Side-chain edits in a minibinder against an ANTAR domain-containing protein

The site on this ANTAR domain-containing protein posed a problem of mixed chemistry. Its helical surface interspersed nonpolar side chains with acidic and basic ones, so a binder had to cover greasy patches while accommodating the charges beside them. The starting design was a helical minibinder of 92 residues.

Target sequence: MILKPNLLSQGQMLFSQDEFNKELGLAKEEIIKTAIESVRSALLIEREACAAIVEELAKDQDIGTAQVMVHAAEAIRNRIPSQRI

Starting binder sequence: SKEELKKELAKIMKLIDETEEARVKALEEAIRKNAGNPRLQKRLRHALDHTRRFFRSMRKLARIAVKGSGDQKKAALARLKFFLFVARLVLQ

Co-folded model of the target and the binder:
Amino acid sequence: MILKPNLLSQGQMLFSQDEFNKELGLAKEEIIKTAIESVRSALLIEREACAAIVEELAKDQDIGTAQVMVHAAEAIRNRIPSQRI
Amino acid sequence: SKEELKKELAKIMKLIDETEEARVKALEEAIRKNAGNPRLQKRLRHALDHTRRFFRSMRKLARIAVKGSGDQKKAALARLKFFLFVARLVLQ
């Protein structure tokens, strides 16, 4: 009767409900935190890539135009995505 | 069944490892390709660190699931599937 291994398994599967729930909760919180941080990181990577393109294009311009473009690149870097939620 | 849950856990753990490998590889390539941009390299290295920490926590959750009862395993497996789905959407 294979169903009887449950009695032997109980001692070997002893994670109290409270300990299991606590450890599960801690792991979930870290996963969520790192996922949110990864989204923010991806947005900042894209911003830097875009700003770098603008700065590269500025190298081919007169000094007045180049200065405006460098200012625009910095504005792209400093954009705060959650201002209006 | 208990055996079906163990097989699903083994599959998801393999998928976690494969997903991490692919993402780490892509980030390392991006770091190499952007050697001339220190600001971008810094952000890519932070993304690599966050990716490794995310999957380390996923493996911790999987190890907790291995130790649990049938109901605990089932609950943890549902969580792992959801987070793996999030990883495939977000850590790209």

All structures and effects described here were computed, and none was measured by experiment. Each variant was made from the best design so far, called the baseline, and compared with it.

Following the introduction of leucine in place of Phe54 and glutamate in place of Leu61, predicted binding was greatly reduced. In the starting design, Phe54 had rested on the target's Ile31, Thr34 and Ala35, and Leu61 on its Leu24, Ala27 and Ile31, both from the binder's second helix. The variant could not be placed reliably on the target. Burying a carboxylate in this nonpolar patch was probably costly, although the smaller side chain at position 54 may also have contributed.

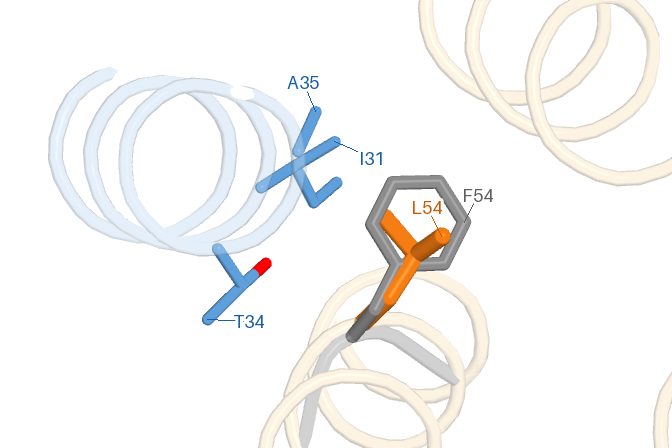
Leucine in place of Phe54, laid onto the earlier pose by target Ile31, Thr34 and Ala35, with the old side chain gray, the new one orange and target residues blue. In every panel, a dashed line is a polar contact in that particular model; the text counts only contacts that most of the models share.

The variant with asparagine in place of Gln72 was classified as lowering predicted affinity. Gln72, on the third helix, had lain against the target's Phe20. Asparagine offers the same amide on a shorter arm and may have fallen short, but without a dependable model of the complex this remained conjecture.

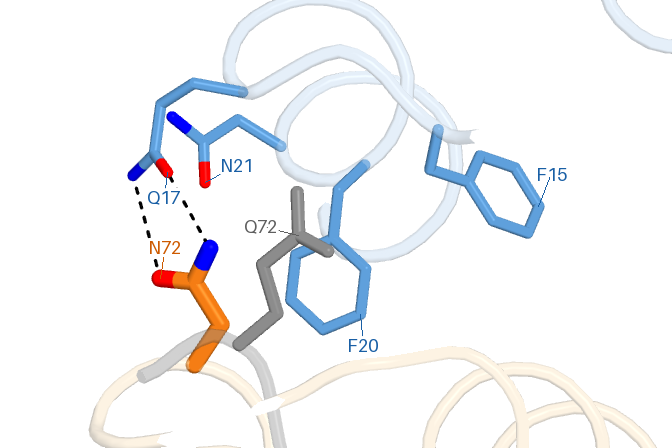
Asparagine in place of Gln72, with target Phe15, Gln17, Phe20 and Asn21.

By the model's reckoning, the variant with serine in place of the binder's Leu44 bound about as well as the baseline. The leucine had packed against the target's Ile45, which serine only grazed, while binder Ile64 picked up a contact with target Leu24. Position 44 apparently contributed little, and leucine was retained.

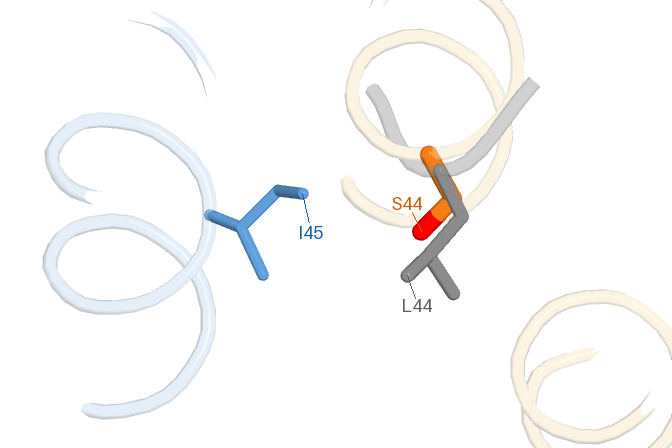
Serine in place of binder Leu44, beside target Ile45.

With tyrosine in place of Arg53 and arginine in place of Phe54, modelled binding deteriorated. Arg53 had only brushed the target's Glu30, Thr34 and Glu37, whereas Phe54 had covered the patch around Ile31. No trustworthy binding geometry emerged. A charged group on that nonpolar patch was a plausible cause, though the two edits were not separated.

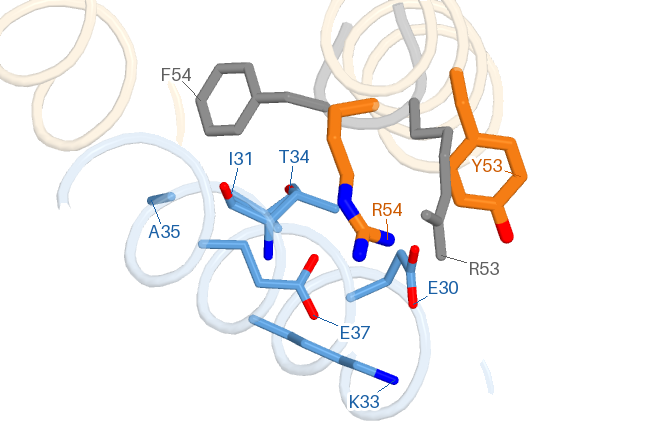
Tyrosine in place of Arg53 and arginine in place of Phe54, laid onto the earlier pose near target Glu30, Ile31, Thr34 and Ala35.

The variant with leucine in place of Arg43 would be expected to bind far more tightly than the baseline. From the second helix, the arginine had leaned on the target's Leu44 and Ile45. Leucine kept those contacts and also packed against target Glu48. The likely benefit was that it covered nonpolar surface without drawing a charged group out of water. This variant became the baseline.

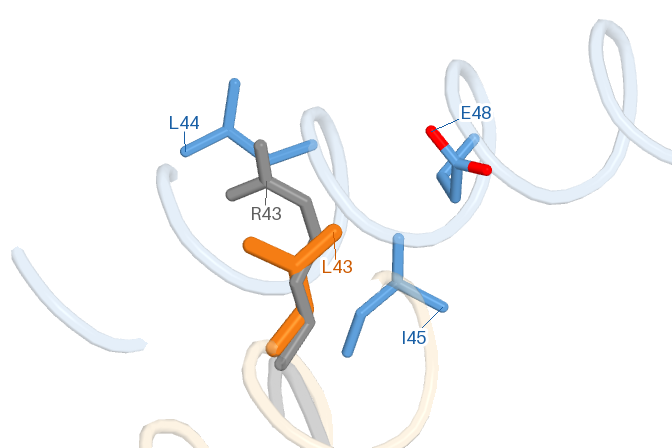
Leucine in place of Arg43, with target Leu44, Ile45 and Glu48.

Following the introduction of methionine in place of Ile64, computed binding was essentially unaltered. Isoleucine had contacted the target's Phe20 and Glu23, and the longer methionine also reached Leu24. Elsewhere, binder Arg39 and Arg53 formed salt bridges with target Glu74 and Glu30, respectively. However, Arg53 also neared target Lys33, and binder Leu61 and Lys67 lost touch with target Ala27 and Phe15. Gains and losses may have cancelled, and the edit was not kept.

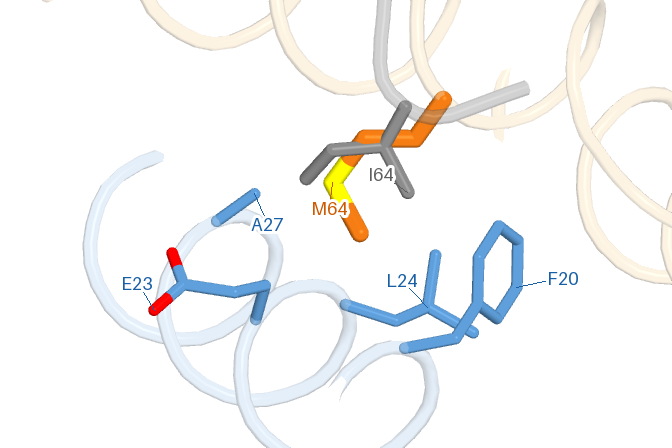
Methionine in place of Ile64, with target Phe20, Glu23, Leu24 and Ala27.

The variant with methionine in place of Leu40 and isoleucine in place of Leu61 was predicted to be affinity-enhancing. Met40, on the second helix, preserved leucine's contacts with the target's Ile45 and Glu48 and extended to Ala49. Ile61 stayed on target Leu24 and Ala27 but left Ile31. Asn37, in a binder loop, gained a hydrogen bond to target Glu48, and the salt bridges from Arg39 and Arg53 appeared again. The reach of methionine may have helped, but neither edit was tested alone. Both were carried forward.

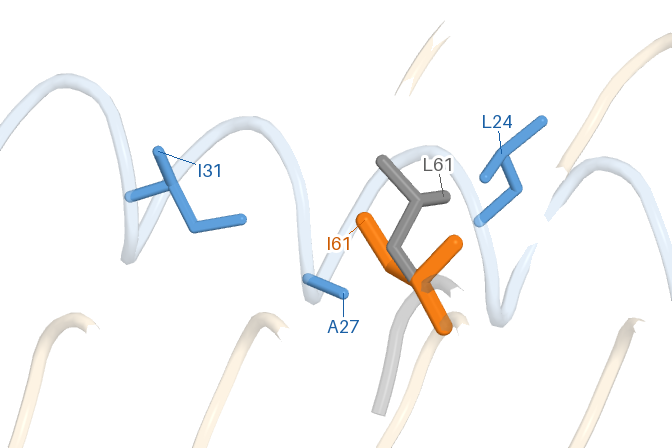
Isoleucine in place of Leu61, with target Leu24, Ala27 and Ile31.

The model rated the variant with histidine in place of Arg39, lysine in place of Gln72 and glutamine in place of Arg79 a weaker binder than the baseline. His39 stayed against the target's Glu48 but gave up the salt bridge to Glu74 and the packing on Arg77. Lys72 kept target Phe20, touched Gln17 and hydrogen-bonded to Asn21. Gln79, on the third helix, removed a positive charge beside target Lys28 but lost Leu24, and binder Phe83 slipped off target Ile32. The losses seemingly outweighed the new contacts and the relief of repulsion, though no single edit could be blamed.

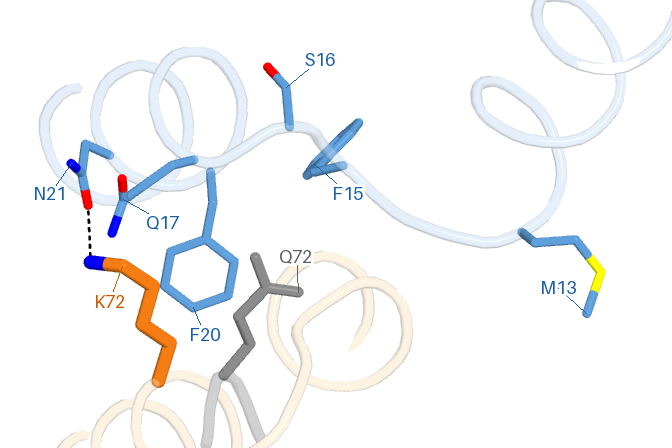
Lysine in place of Gln72, with target Gln17, Phe20 and Asn21 among the residues drawn.

With phenylalanine in place of His50, methionine in place of Ile64 and glutamate in place of Arg79, predicted binding improved. Phe50 packed on the target's Glu37 as histidine had, without the hydrogen bond to Ser41, and Met64 again added target Leu24. Glu79 kept arginine's packing on target Leu24 and Lys28 while turning the repulsion with Lys28 into a salt bridge. This charge reversal was an attractive explanation, since Met64 alone had been neutral on an earlier baseline, but its share could not be separated from that of the other edits. All three entered the baseline.

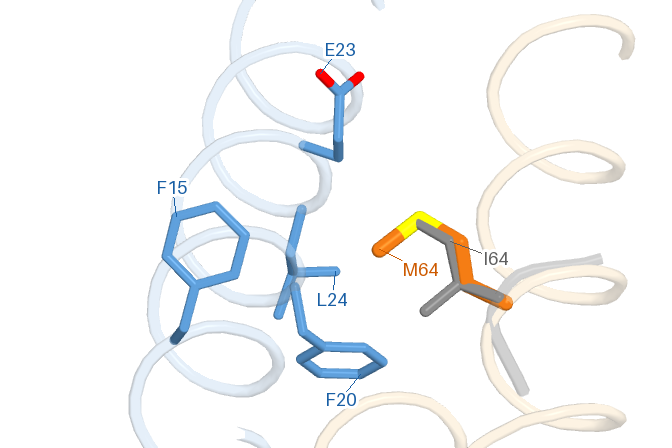
Methionine in place of Ile64, with target Phe15, Phe20, Glu23 and Leu24.

The variant with lysine in place of Phe50, lysine in place of Phe83 and methionine in place of Val90 would be expected to bind more weakly. Lys50 lay against the target's Glu37 without forming a salt bridge. On the third helix, Lys83 kept target Lys28 and Ile31 but lost Ile32, and Met90 barely reached target Val39, on which valine had packed. Binder Glu79 also left target Leu24. Thinner nonpolar coverage and a new positive charge next to Lys28 could both have contributed.

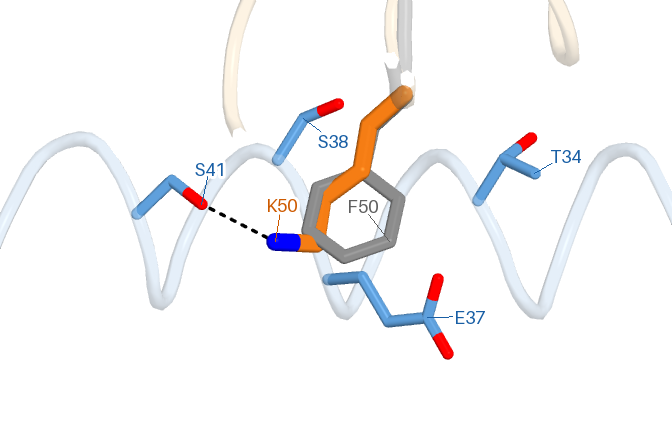
Lysine in place of Phe50, with target Thr34, Glu37, Ser38 and Ser41.

Following the introduction of serine in place of Leu43 and leucine in place of Ile61, computed binding was reduced. Ser43 held on to the target's Ile45 but lost Leu44 and Glu48. Leu61 only skimmed target Leu24 and Ile31, where isoleucine had sat on Leu24 and Ala27. Binder Gln72 also lost a hydrogen bond to target Gln17. Because leucine had served at position 61 in earlier baselines, the small, polar serine was the likelier, though unproven, cause.

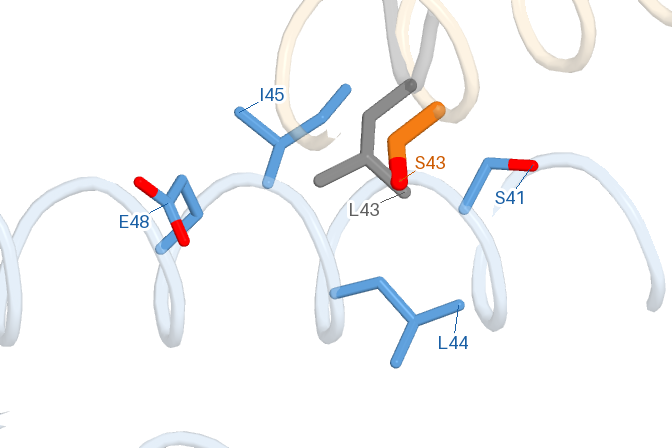
Serine in place of Leu43, with target Ser41, Leu44, Ile45 and Glu48.

The variant with tryptophan in place of Phe83 was classified as neutral for predicted affinity. The larger ring remained on the target's Ile31 and Ile32 but no longer packed on Lys28. Covering the isoleucines seemed to be what mattered, and either aromatic ring could do so. Phenylalanine was retained.

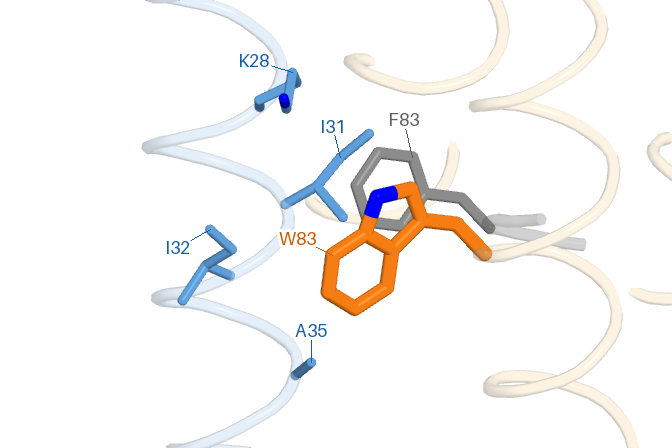
Tryptophan in place of Phe83, with target Lys28, Ile31, Ile32 and Ala35.

By the model's reckoning, the variant with asparagine in place of Met40 and glutamine in place of Ala47 was a weaker binder than the baseline. The alanine had hardly met the target, whereas Gln47 packed on target Ser38 and Ser41 and hydrogen-bonded to the backbone of Ser38. The short, polar Asn40, however, kept only target Ile45. Binder Asn37, Arg39 and Leu43 all lost their contacts with target Glu48, suggesting that this end of the interface had loosened by more than the glutamine could repay.

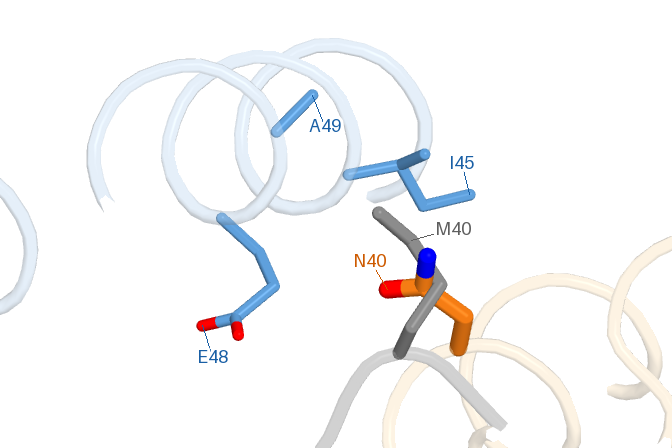
Asparagine in place of Met40, with target Ile45, Glu48 and Ala49.

With proline in place of Phe54, modelled binding deteriorated. Proline touched the target's Ile31 but not Ala35. Nearby, binder Arg53 lost its salt bridge to target Glu30, and binder Ser57 lost its packing on the same residue. Proline lacks a backbone amide hydrogen, so it probably distorted the second helix as well as leaving uncovered some surface that the ring had occupied.

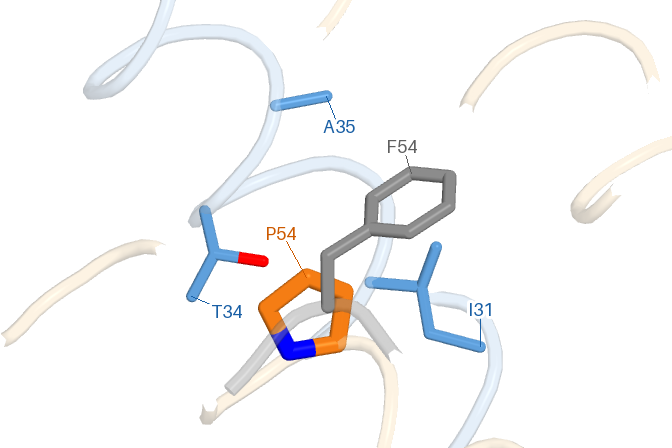
Proline in place of Phe54, with target Ile31, Thr34 and Ala35.

The variant with phenylalanine in place of Leu43 would be expected to bind about as tightly as the baseline. The ring met the same target residues as leucine, namely Leu44, Ile45 and Glu48, and binder Asn37 added packing on Glu48. The position evidently had room for more bulk but gained nothing clear from it, so leucine stayed.

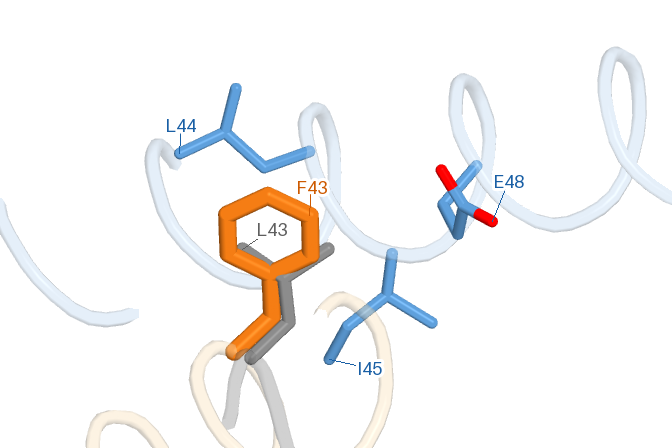
Phenylalanine in place of Leu43, with target Leu44, Ile45 and Glu48.

Following the introduction of histidine in place of Arg53 and phenylalanine in place of Met58, predicted binding was reduced. Arg53 had formed a salt bridge with the target's Glu30 and packed on Thr34, despite lying near Lys33. Histidine made only glancing contact with Glu30 and Thr34. Phe58 rested on target Ile31 as methionine had. The lost ion pair was the most visible explanation, although a poorer fit of the rigid ring at position 58 could not be excluded.

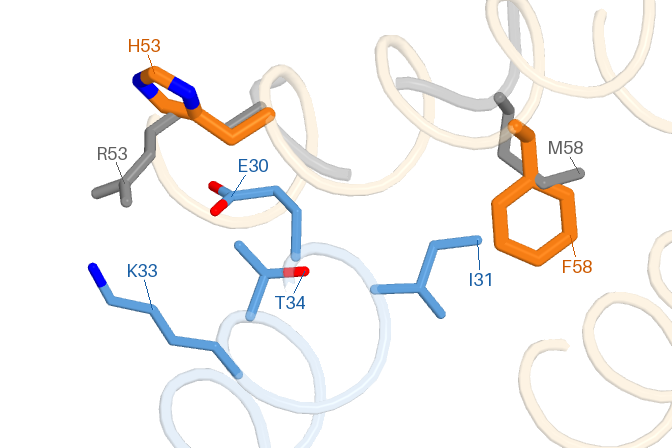
Histidine in place of Arg53 and phenylalanine in place of Met58, with target Glu30, Ile31, Lys33 and Thr34.

The variant with tyrosine in place of Leu43 was predicted to be affinity-neutral. Like leucine and phenylalanine, tyrosine packed on the target's Leu44, Ile45 and Glu48, and its hydroxyl found no hydrogen-bond partner on the target. This supported the inference that a sizeable, uncharged side chain sufficed here. The baseline was unchanged.

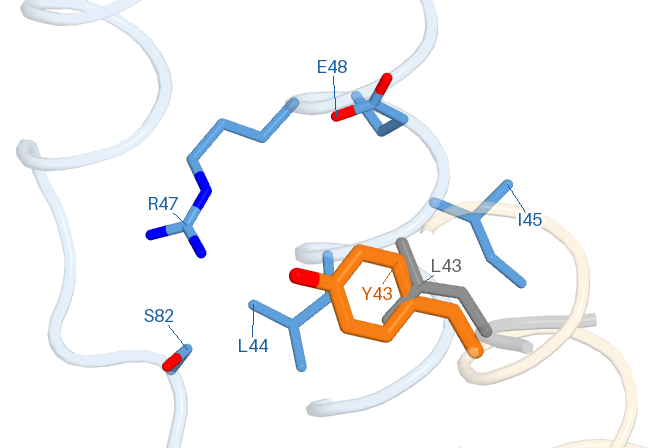
Tyrosine in place of Leu43, with target Leu44, Ile45, Arg47 and Glu48.

The model judged the variant with tyrosine in place of Met40 a weaker binder than the baseline. Tyrosine contacted the same target residues, Ile45, Glu48 and Ala49, and binder Phe50 gained target Ser41, but the hydrogen bond from binder Asn37 to target Glu48 disappeared. That bond had also been lost in the Asn40 variant. A flexible nonpolar chain may have fitted beside it better than either a bulky ring or a short amide.

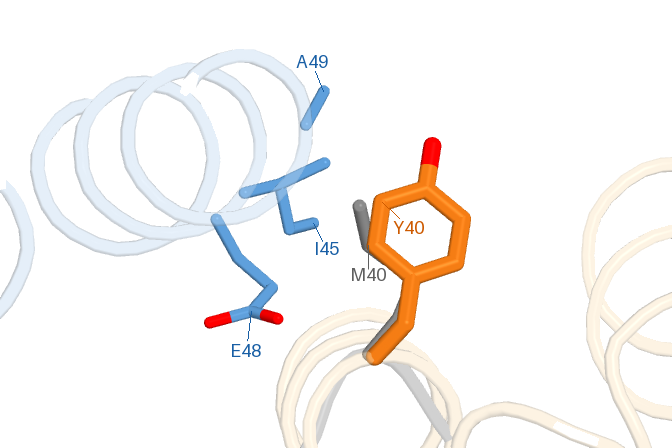
Tyrosine in place of Met40, with target Ile45, Glu48 and Ala49.

The best design overall carried methionine in place of Leu40, leucine in place of Arg43, phenylalanine in place of His50, isoleucine in place of Leu61, methionine in place of Ile64 and glutamate in place of Arg79. Its interface was modelled with confidence, and it was predicted to bind far better than the starting design.

Final binder sequence: SKEELKKELAKIMKLIDETEEARVKALEEAIRKNAGNPRMQKLLRHALDFTRRFFRSMRKIARMAVKGSGDQKKAALAELKFFLFVARLVLQ

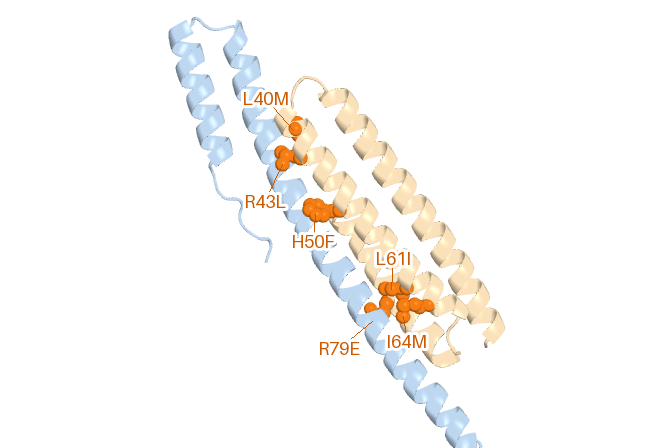
The whole final complex, with the target pale blue, the binder pale orange and the side chains that differ from the start as orange spheres.

Taken together, the predictions favored nonpolar coverage along the target's helical surface, with complementary charges alongside. The clearest preference was for leucine or an aromatic ring at binder position 43, over target Leu44 and Ile45, with flexible methionine at position 40 reaching toward target Ala49. Around target Ile31, the favored design had Phe54, Met58 and an aromatic ring at position 83, while aliphatic side chains at positions 61 and 64 covered target Leu24. Among polar residues, the predictions favored Gln72 near target Gln17 and Phe20 and, on evidence from combined edits only, Arg53 opposite target Glu30 and Glu79 opposite target Lys28. Extra bulk at positions 43 and 83 brought no predicted gain, and binder position 44 tolerated serine. The choices to avoid were arginine at position 43, proline at 54, tyrosine at 40 and asparagine at 72, and probably also charges on the nonpolar patches and short polar side chains at positions 40 and 43.